An arginine on one of the target's strands is the landmark of this site: the starting nanobody reaches it with all three CDRs. Beside the strand lie a helix and a proline-rich loop. The target is a transporter associated domain-containing protein from Micromonosporaceae, possibly just one domain of it.

Target sequence: MVRETDGALLLPGDFPLHDLPDVGVRLTFPLPRDYTTVAGLVLAGLGRLPTGPGDTVRLPGLTVEVVEVADRAVRRVRLRGPAAQC

Starting nanobody: EVQLVESGGGLVQAGGSLRLSCAASGFTISDYYLYWYRQAPGKEREWVAAIFSERLILYADSVKGRFTISRDNSKNTVYLQMNSLKPEDTAVYYCNVISKTRGLDYPEYWGQGTQVTVSS

Folding the sequences together gives this model.
């Protein structure tokens, strides 16, 4: 939703994974069917509940950092890397 | 002191199988995201597979269904089982790990690579 001045992309946790191309994020790999939102993917990558801002999953070409956690849910994330810059 | 050492590469006929190993020393692999990459002559290095957690293991489209990444924490080793090999799989295969450490600085290590050659 928001592009930061350093090129990072700020998205809500409930952002649909299939909508990532609409915001210029190009993934070079298929995603598991069990996860439909950015928050779901992040939790799967962490393998645990979020502990707070700074939790990070480093996918090929894309780093996803937790920015906000509320009610044990990932509410906002920051995307960086080659996949997110165009 | 930190090392990643790949082994298990070699020459194999199309349709064959190989198992690559990546032995880690100087750190514990359970604290890292684990990856395999490959680079064919004249091509850019490409991602092959990754373990992020028990719940998230990903593969490139070109290898899905044929390759399996795994790990053995007691041996501090990452594996890549490669089945149904094709000439297009010919490349140097590299083990890569990136720390799960939050925020500031995250160590990243690469192995020196192991050659896989698949003849037709």
């Amino acid at each position: 939703m928001v592009r930061e001045t350093d090129g990072a992309l700020l998205l809500p946790g409930d952002f649909p994974l299939h909508d990532l191309p609409d915001v210029g994020v190009r993934l070079t790999f298929p995603l598991p069917r069990d996860y439909t939102t950015v928050a779901g993917l992040v939790l799967a990558g962490l393998g645990r509940l979020p502990t707070g801002p700074g939790d990070t999953v480093r996918l090929p070409g894309l780093t996803v950092e937790v920015v906000e956690v509320a009610d044990r849910a990932v509410r906002r994330v920051r995307l960086r890397g080659p996949a997110a810059q165009c | 002191e930190v090392q990643l050492v790949e082994s298990g590469g070699g020459l194999v006929q199309a349709g064959g199988s190989l198992r690559l190993s990546c032995a880690a020393s100087g750190f514990t692999i359970s604290d890292y995201y684990l990856y395999w990459y490959r680079q064919a002559p004249g091509k850019e290095r490409e991602w092959v597979a990754a373990i992020f957690s028990e719940r998230l293991i990903l593969y490139a489209d070109s290898v899905k269904g044929r390759f399996t990444i795994s790990r053995d924490n007691s041996k501090n080793t990452v594996y890549l089982q490669m089945n149904s090999l094709k000439p297009e799989d010919t490349a140097v295969y590299y083990c890569n790990v990136i720390s799960k450490t939050r925020g500031l600085d995250y160590p990243e290590y690469w192995g020196q690579g192991t050659q896989v050659t698949v003849s037709s």

Numbering runs sequentially along each chain, without an antibody scheme. All structures and binding changes here are computed predictions, not laboratory measurements.

The arginine is target Arg58. Binder Tyr33 and Tyr35 hydrogen-bond to the backbone of its strand, CDR2 covers target Leu41, Ala44 and Gly45 on the helix, and binder Trp47 rests against target Phe29 and Pro60.

## Position 53

Binder Ser53→Asn, in CDR2, is predicted to bind far worse. The serine hydrogen-bonds to the backbone of target Ala44, whereas the variant cannot be placed reliably. A longer amide probably does not fit where a small hydroxyl meets the helix. The starting design remains the template, the best so far on which each variant is built.

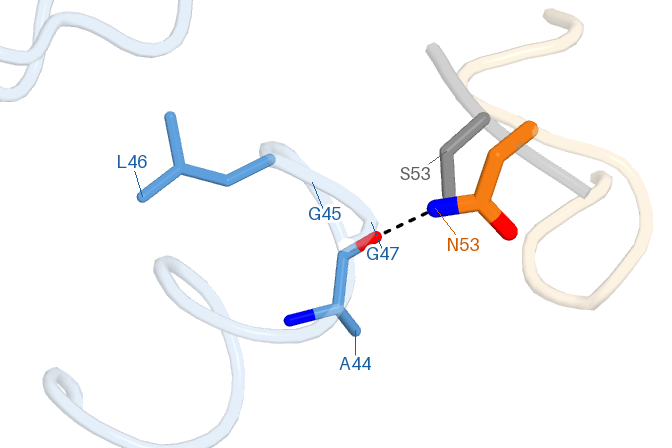
Ser53→Asn, with the old side chain in gray, the new one in orange, and target Ala44, Gly45, Leu46 and Gly47 in blue. The close-ups each come from a single predicted structure, whose polar contacts are dashed; the text counts only contacts that most of the models share.

## Positions 35 and 55

Binder Tyr35→Asp in CDR1 with Arg55→Tyr in CDR2 reduces predicted binding. In the template, binder Tyr35 bonds to the backbone of target Arg58, while binder Arg55 lies against target Ala44 and bonds through its backbone to the target's own Tyr35. The variant has no dependable pose, and neither replacement can be blamed alone. Both are dropped.

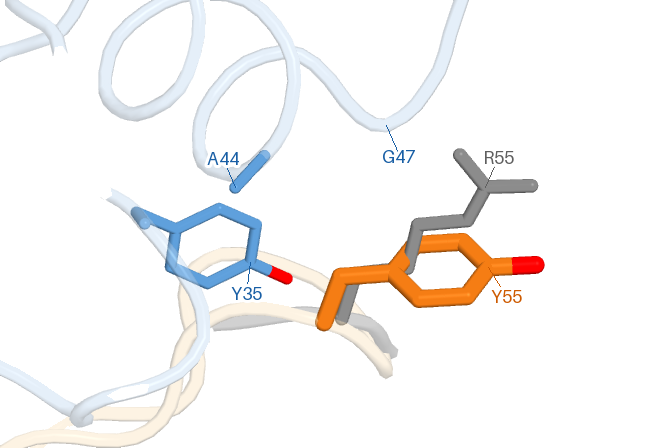
Arg55→Tyr beside target Tyr35, Ala44 and Gly47.

## Position 52

Binder Phe52→Ile, in CDR2, improves predicted binding. Isoleucine keeps the ring's contacts with target Gly45 and Leu59 but lets go of Arg58. Around it, binder Tyr33 gains a hydrogen bond to the target Arg58 backbone, binder Ser53 meets target Gly45, and binder Leu58 meets target Pro60. The smaller hydrophobe seems to let its neighbours settle closer. This variant becomes the template.

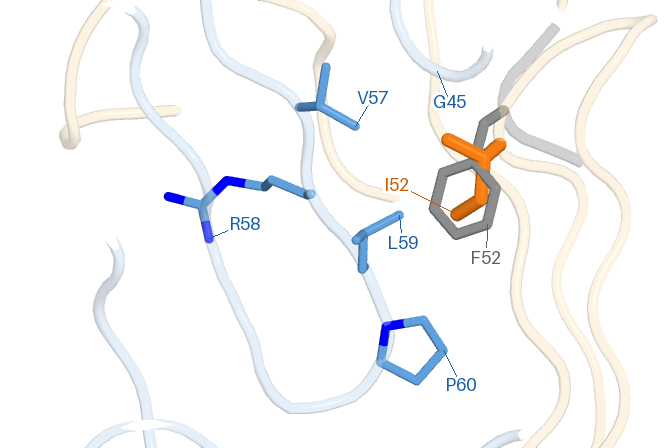
Phe52→Ile with target Gly45 and Val57 through Pro60.

## Position 33

With Tyr33→Asn in CDR1, the nanobody is much less likely to bind, by the model. The tyrosine bonds to the backbone of target Thr56 and Arg58 while lying against Val57 and Arg58. Asparagine, which yields no trustworthy pose, presumably lacks both the reach and the flat surface for this. Tyr33 stays.

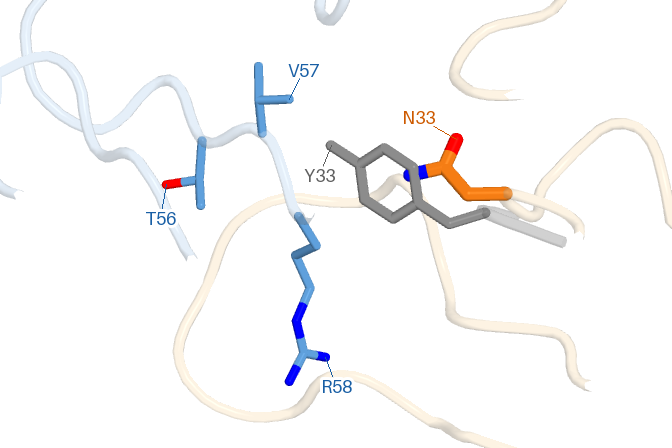
Tyr33→Asn beside target Thr56, Val57 and Arg58.

## Positions 52 and 102

Binder Ile52→Trp with Arg102→Ser in CDR3 is far inferior by the score. Ile52 sits on target Gly45 and Leu59; Arg102 forms a salt bridge with target Asp55, touches Gly54, and bonds to Thr51 and the Pro53 backbone. The variant's placement is uncertain, so crowding by the indole, loss of the charge pair, or both could be responsible. The template stands.

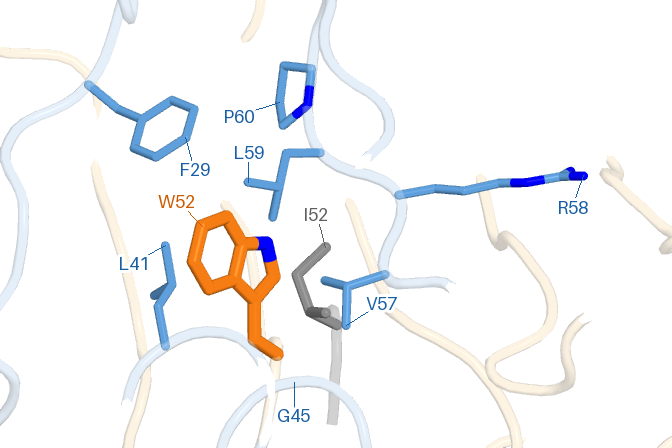
Ile52→Trp among target residues including Phe29, Leu41, Gly45 and Leu59.

## Position 106

The predicted effect of binder Tyr106→Ile, in CDR3, is positive. The tyrosine leans on target Arg58, whereas isoleucine only grazes it, so the contacts do not explain the gain. Ile106 is carried forward.

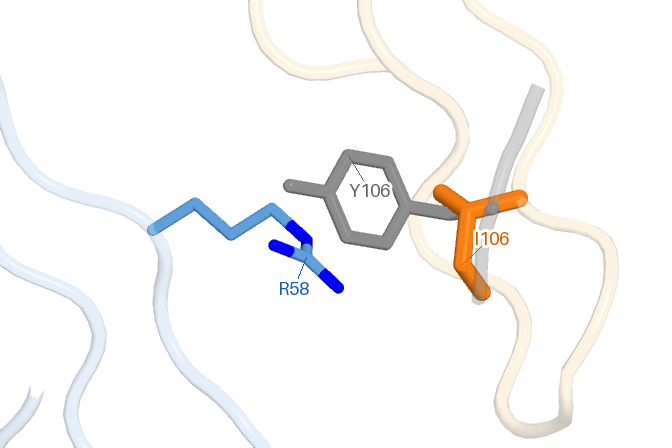
Tyr106→Ile next to target Arg58.

## Position 99

Binder Ser99→Thr, in CDR3, is predicted to bind worse. Neither residue holds a lasting contact with the target. The extra methyl might disturb the loop's shape, but that is conjecture. Serine is retained.

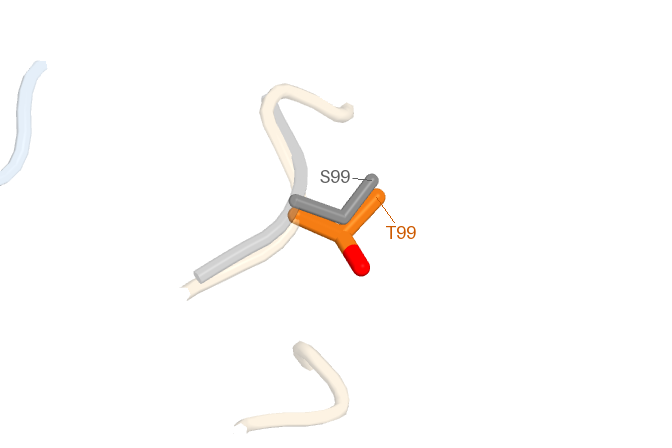
Ser99→Thr, with no target residue near enough to draw.

## Position 100

Binder Lys100→Arg, in CDR3, leaves predicted binding essentially unchanged. Lysine makes no consistent contact, and arginine, with the same charge, merely brushes target Gly45 and Leu46. The template keeps lysine.

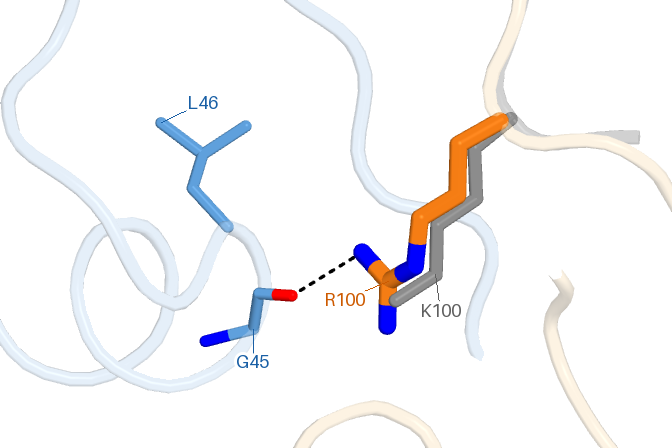
Lys100→Arg near target Gly45 and Leu46.

## Position 101

Binder Thr101→Ser, also in CDR3, is about level with the template by the score. In this background neither side chain engages the target steadily, so removing a methyl plausibly costs little. The replacement is not kept.

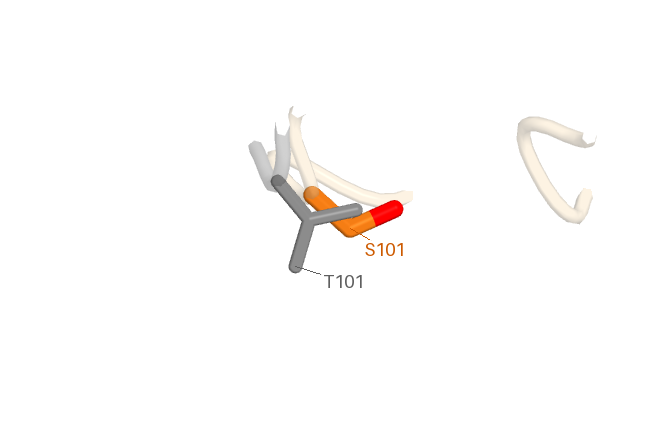
Thr101→Ser, with no target residue within drawing range.

## Positions 35 and 55 again

With Tyr35→Trp and Arg55→Val, the nanobody is more likely to bind, by the model. Binder Tyr35 bonds to the target Arg58 backbone and touches Pro60; tryptophan gives up the bond and spreads across target Arg58, Leu59 and Pro60. At binder position 55, a backbone bond to target Tyr35 gives way to valine resting on target Ala44. Both trade a polar link for packing, which may suit this rather nonpolar surface, but their shares cannot be separated. Both enter the template.

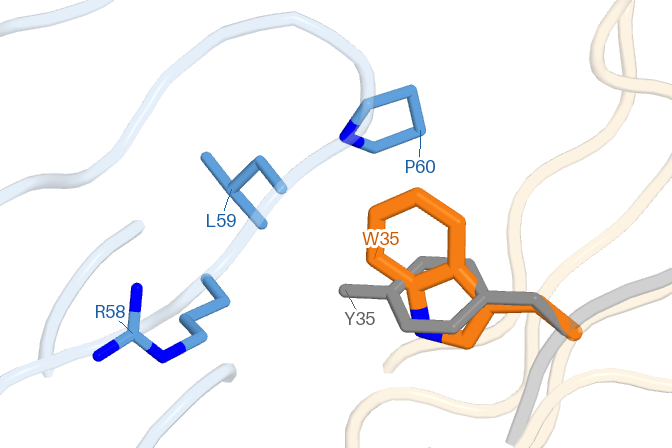
Tyr35→Trp against target Arg58, Leu59 and Pro60.

## Position 52 again

Binder Ile52→Asn sharply reduces predicted binding. Asparagine still touches target Gly45 and adds a bond to the Arg58 backbone, but leaves Leu59. Meanwhile binder Tyr33 loses its own bond to that backbone, binder Ser53 comes off target Gly45, and binder Leu56 comes off target Leu41. The new hydrogen bond apparently cannot pay for a polar group in a hydrophobic spot. Isoleucine stays.

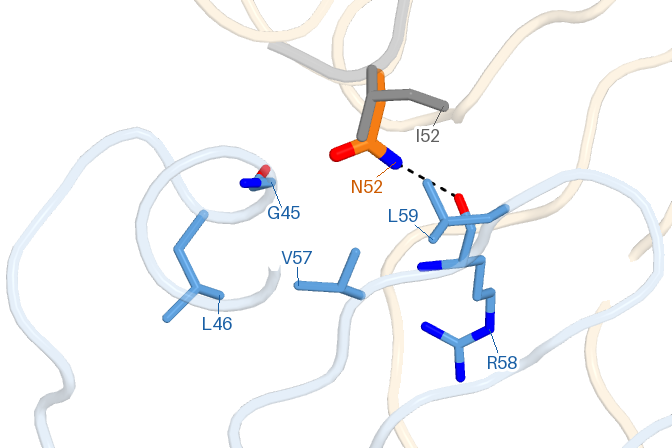
Ile52→Asn with target Gly45, Leu46 and Val57 through Leu59.

## Positions 56 and 59

Binder Leu56→Ile with Tyr59→Val, both in CDR2, is inferior by the score. Leucine covers target Leu41, Ala44 and Gly45, whereas isoleucine reaches only Ala44. Binder position 59 just skims the target loop around Phe29 either way. Binder Ile52 also loses target Gly45, and binder Asp61 exchanges contact with target Pro30 for a backbone bond to Thr28. Thinner coverage of the helix is a plausible cause, though neither replacement is isolated. Both are discarded.

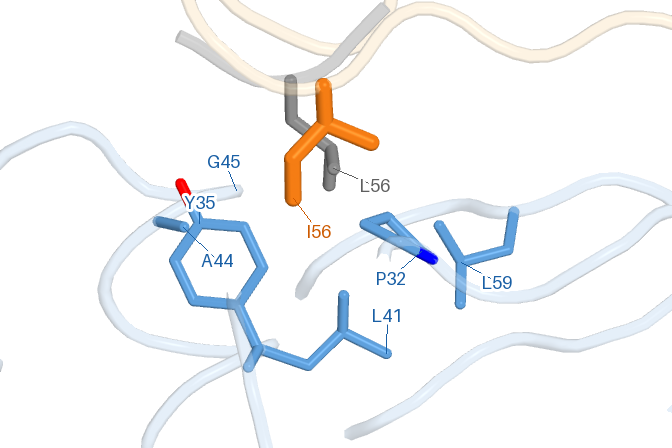
Leu56→Ile among target residues including Leu41, Ala44 and Gly45.

## Positions 33 and 52

For binder Tyr33→Leu with Ile52→Asn, the predicted effect is strongly negative. The template residues hold the target strand from Thr56 to Leu59, along with Gly45; the variant finds no convincing pose. Leucine has no hydroxyl to offer the strand, but Asn52 alone is already very damaging, so leucine's share is unknown. The template is unchanged.

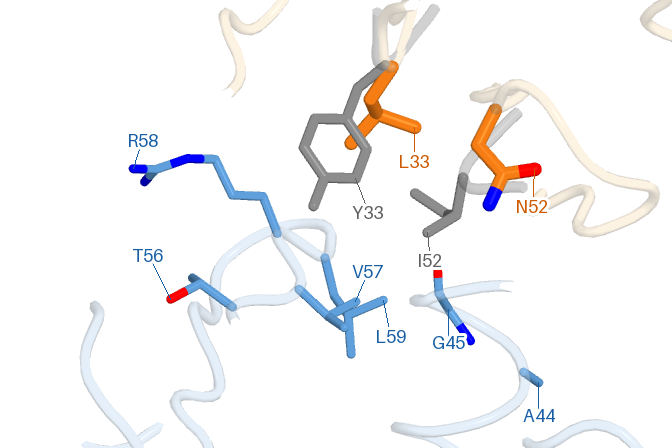
Tyr33→Leu and Ile52→Asn laid onto the template's pose, with target Ala44, Gly45 and Thr56 through Leu59.

## Positions 59 and 98

Binder Tyr59→Trp with Ile98→Phe in CDR3 is predicted to bind worse. Position 59 remains at the fringe of target Phe29 and Pro30, and position 98 still contacts target Arg58. The losses are elsewhere: binder Tyr33 releases the target Thr56 backbone and Val57, and binder Leu56 releases target Gly45. Added bulk at either position may nudge the nanobody out of register. Neither is adopted.

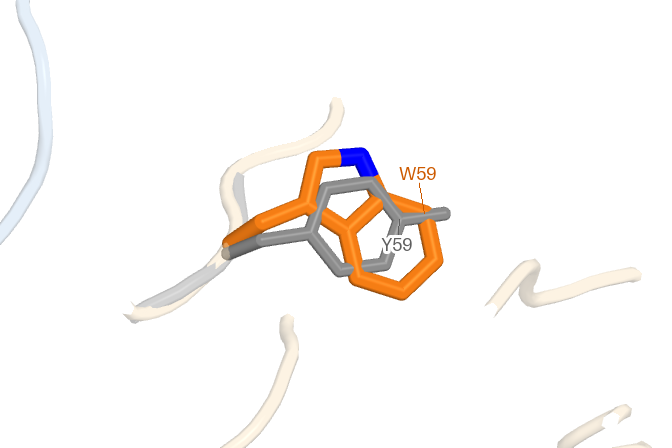
Tyr59→Trp, with no target residue close enough to show.

## Position 56

Binder Leu56→Phe makes the nanobody far less likely to bind, by the model. The ring keeps leucine's contacts with target Leu41, Ala44 and Gly45 and adds Pro32 and Leu59, while binder Asp61 loses target Pro30. These contacts hardly explain so large a drop; perhaps the ring touches more because it is too big for the space. Leucine remains.

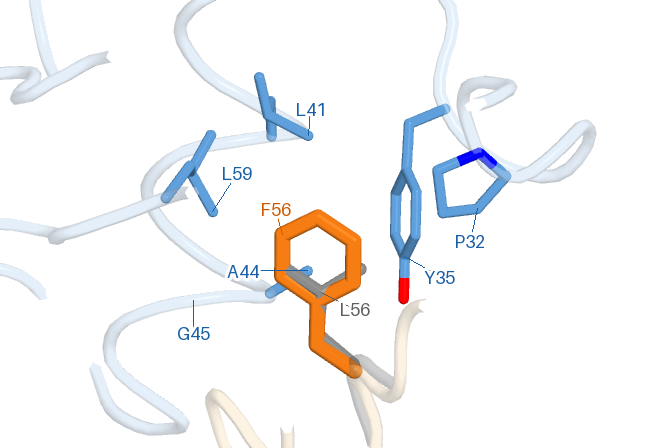
Leu56→Phe with target Pro32, Tyr35, Leu41, Ala44, Gly45 and Leu59.

## Position 53 again

With binder Ser53→Asp, predicted binding is greatly reduced. Serine bonds to the target Ala44 backbone and sits against Gly45, while the variant cannot be positioned with confidence. As with asparagine, size is a likely problem, and a carboxylate also cannot donate a hydrogen bond to a backbone carbonyl. Serine is kept.

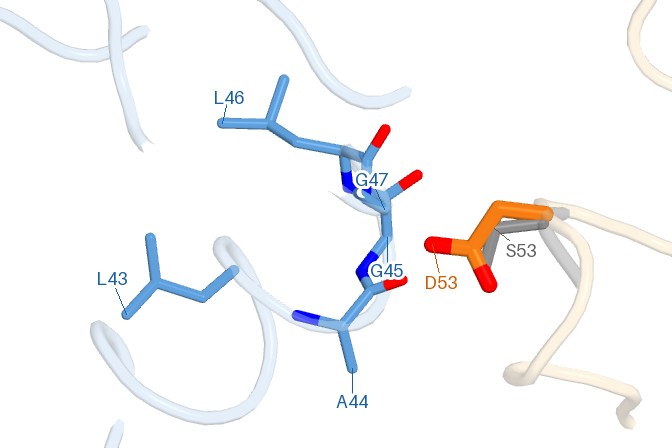
Ser53→Asp laid onto the template's pose, beside target Leu43 through Gly47.

## The resulting design

The best design carries Tyr35→Trp, Phe52→Ile, Arg55→Val and Tyr106→Ile. It is predicted to bind far better than the start, although its modelled interface is only moderately confident.

Final nanobody: EVQLVESGGGLVQAGGSLRLSCAASGFTISDYYLWWYRQAPGKEREWVAAIISEVLILYADSVKGRFTISRDNSKNTVYLQMNSLKPEDTAVYYCNVISKTRGLDIPEYWGQGTQVTVSS

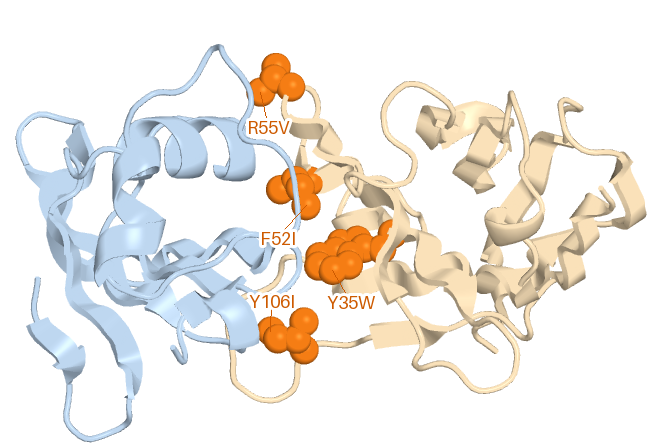
The final complex, with the target in pale blue, the binder in pale orange, and side chains that differ from the start as orange spheres.

## What the target wants

Along the target strand around Arg58, the predictions favor aromatic binder residues: a tyrosine at 33 that both packs and bonds to the backbone, and a tryptophan at 35, tested only together with Val55. Between strand and helix, they favor a medium-sized hydrophobe at binder position 52, with isoleucine ahead of phenylalanine and far ahead of asparagine. Against target Ala44 and Gly45, they favor the small hydroxyl of binder Ser53 and the aliphatic shape of binder Leu56.

Binder Trp47 and Leu58 cover target Phe29 and Pro60, binder Ile98 meets target Arg58, and binder Arg102 pairs with target Asp55, though none is tested alone. Elsewhere in CDR3, Ile106 and Ser99 are preferred for unclear reasons, and conservative replacements at 100 and 101 make little difference.

The predictions argue against a larger or charged residue at binder position 53, a polar one at 52, an aromatic ring at 56 and a short side chain at 33. On this surface they appear to favor a close fit over added contacts for their own sake.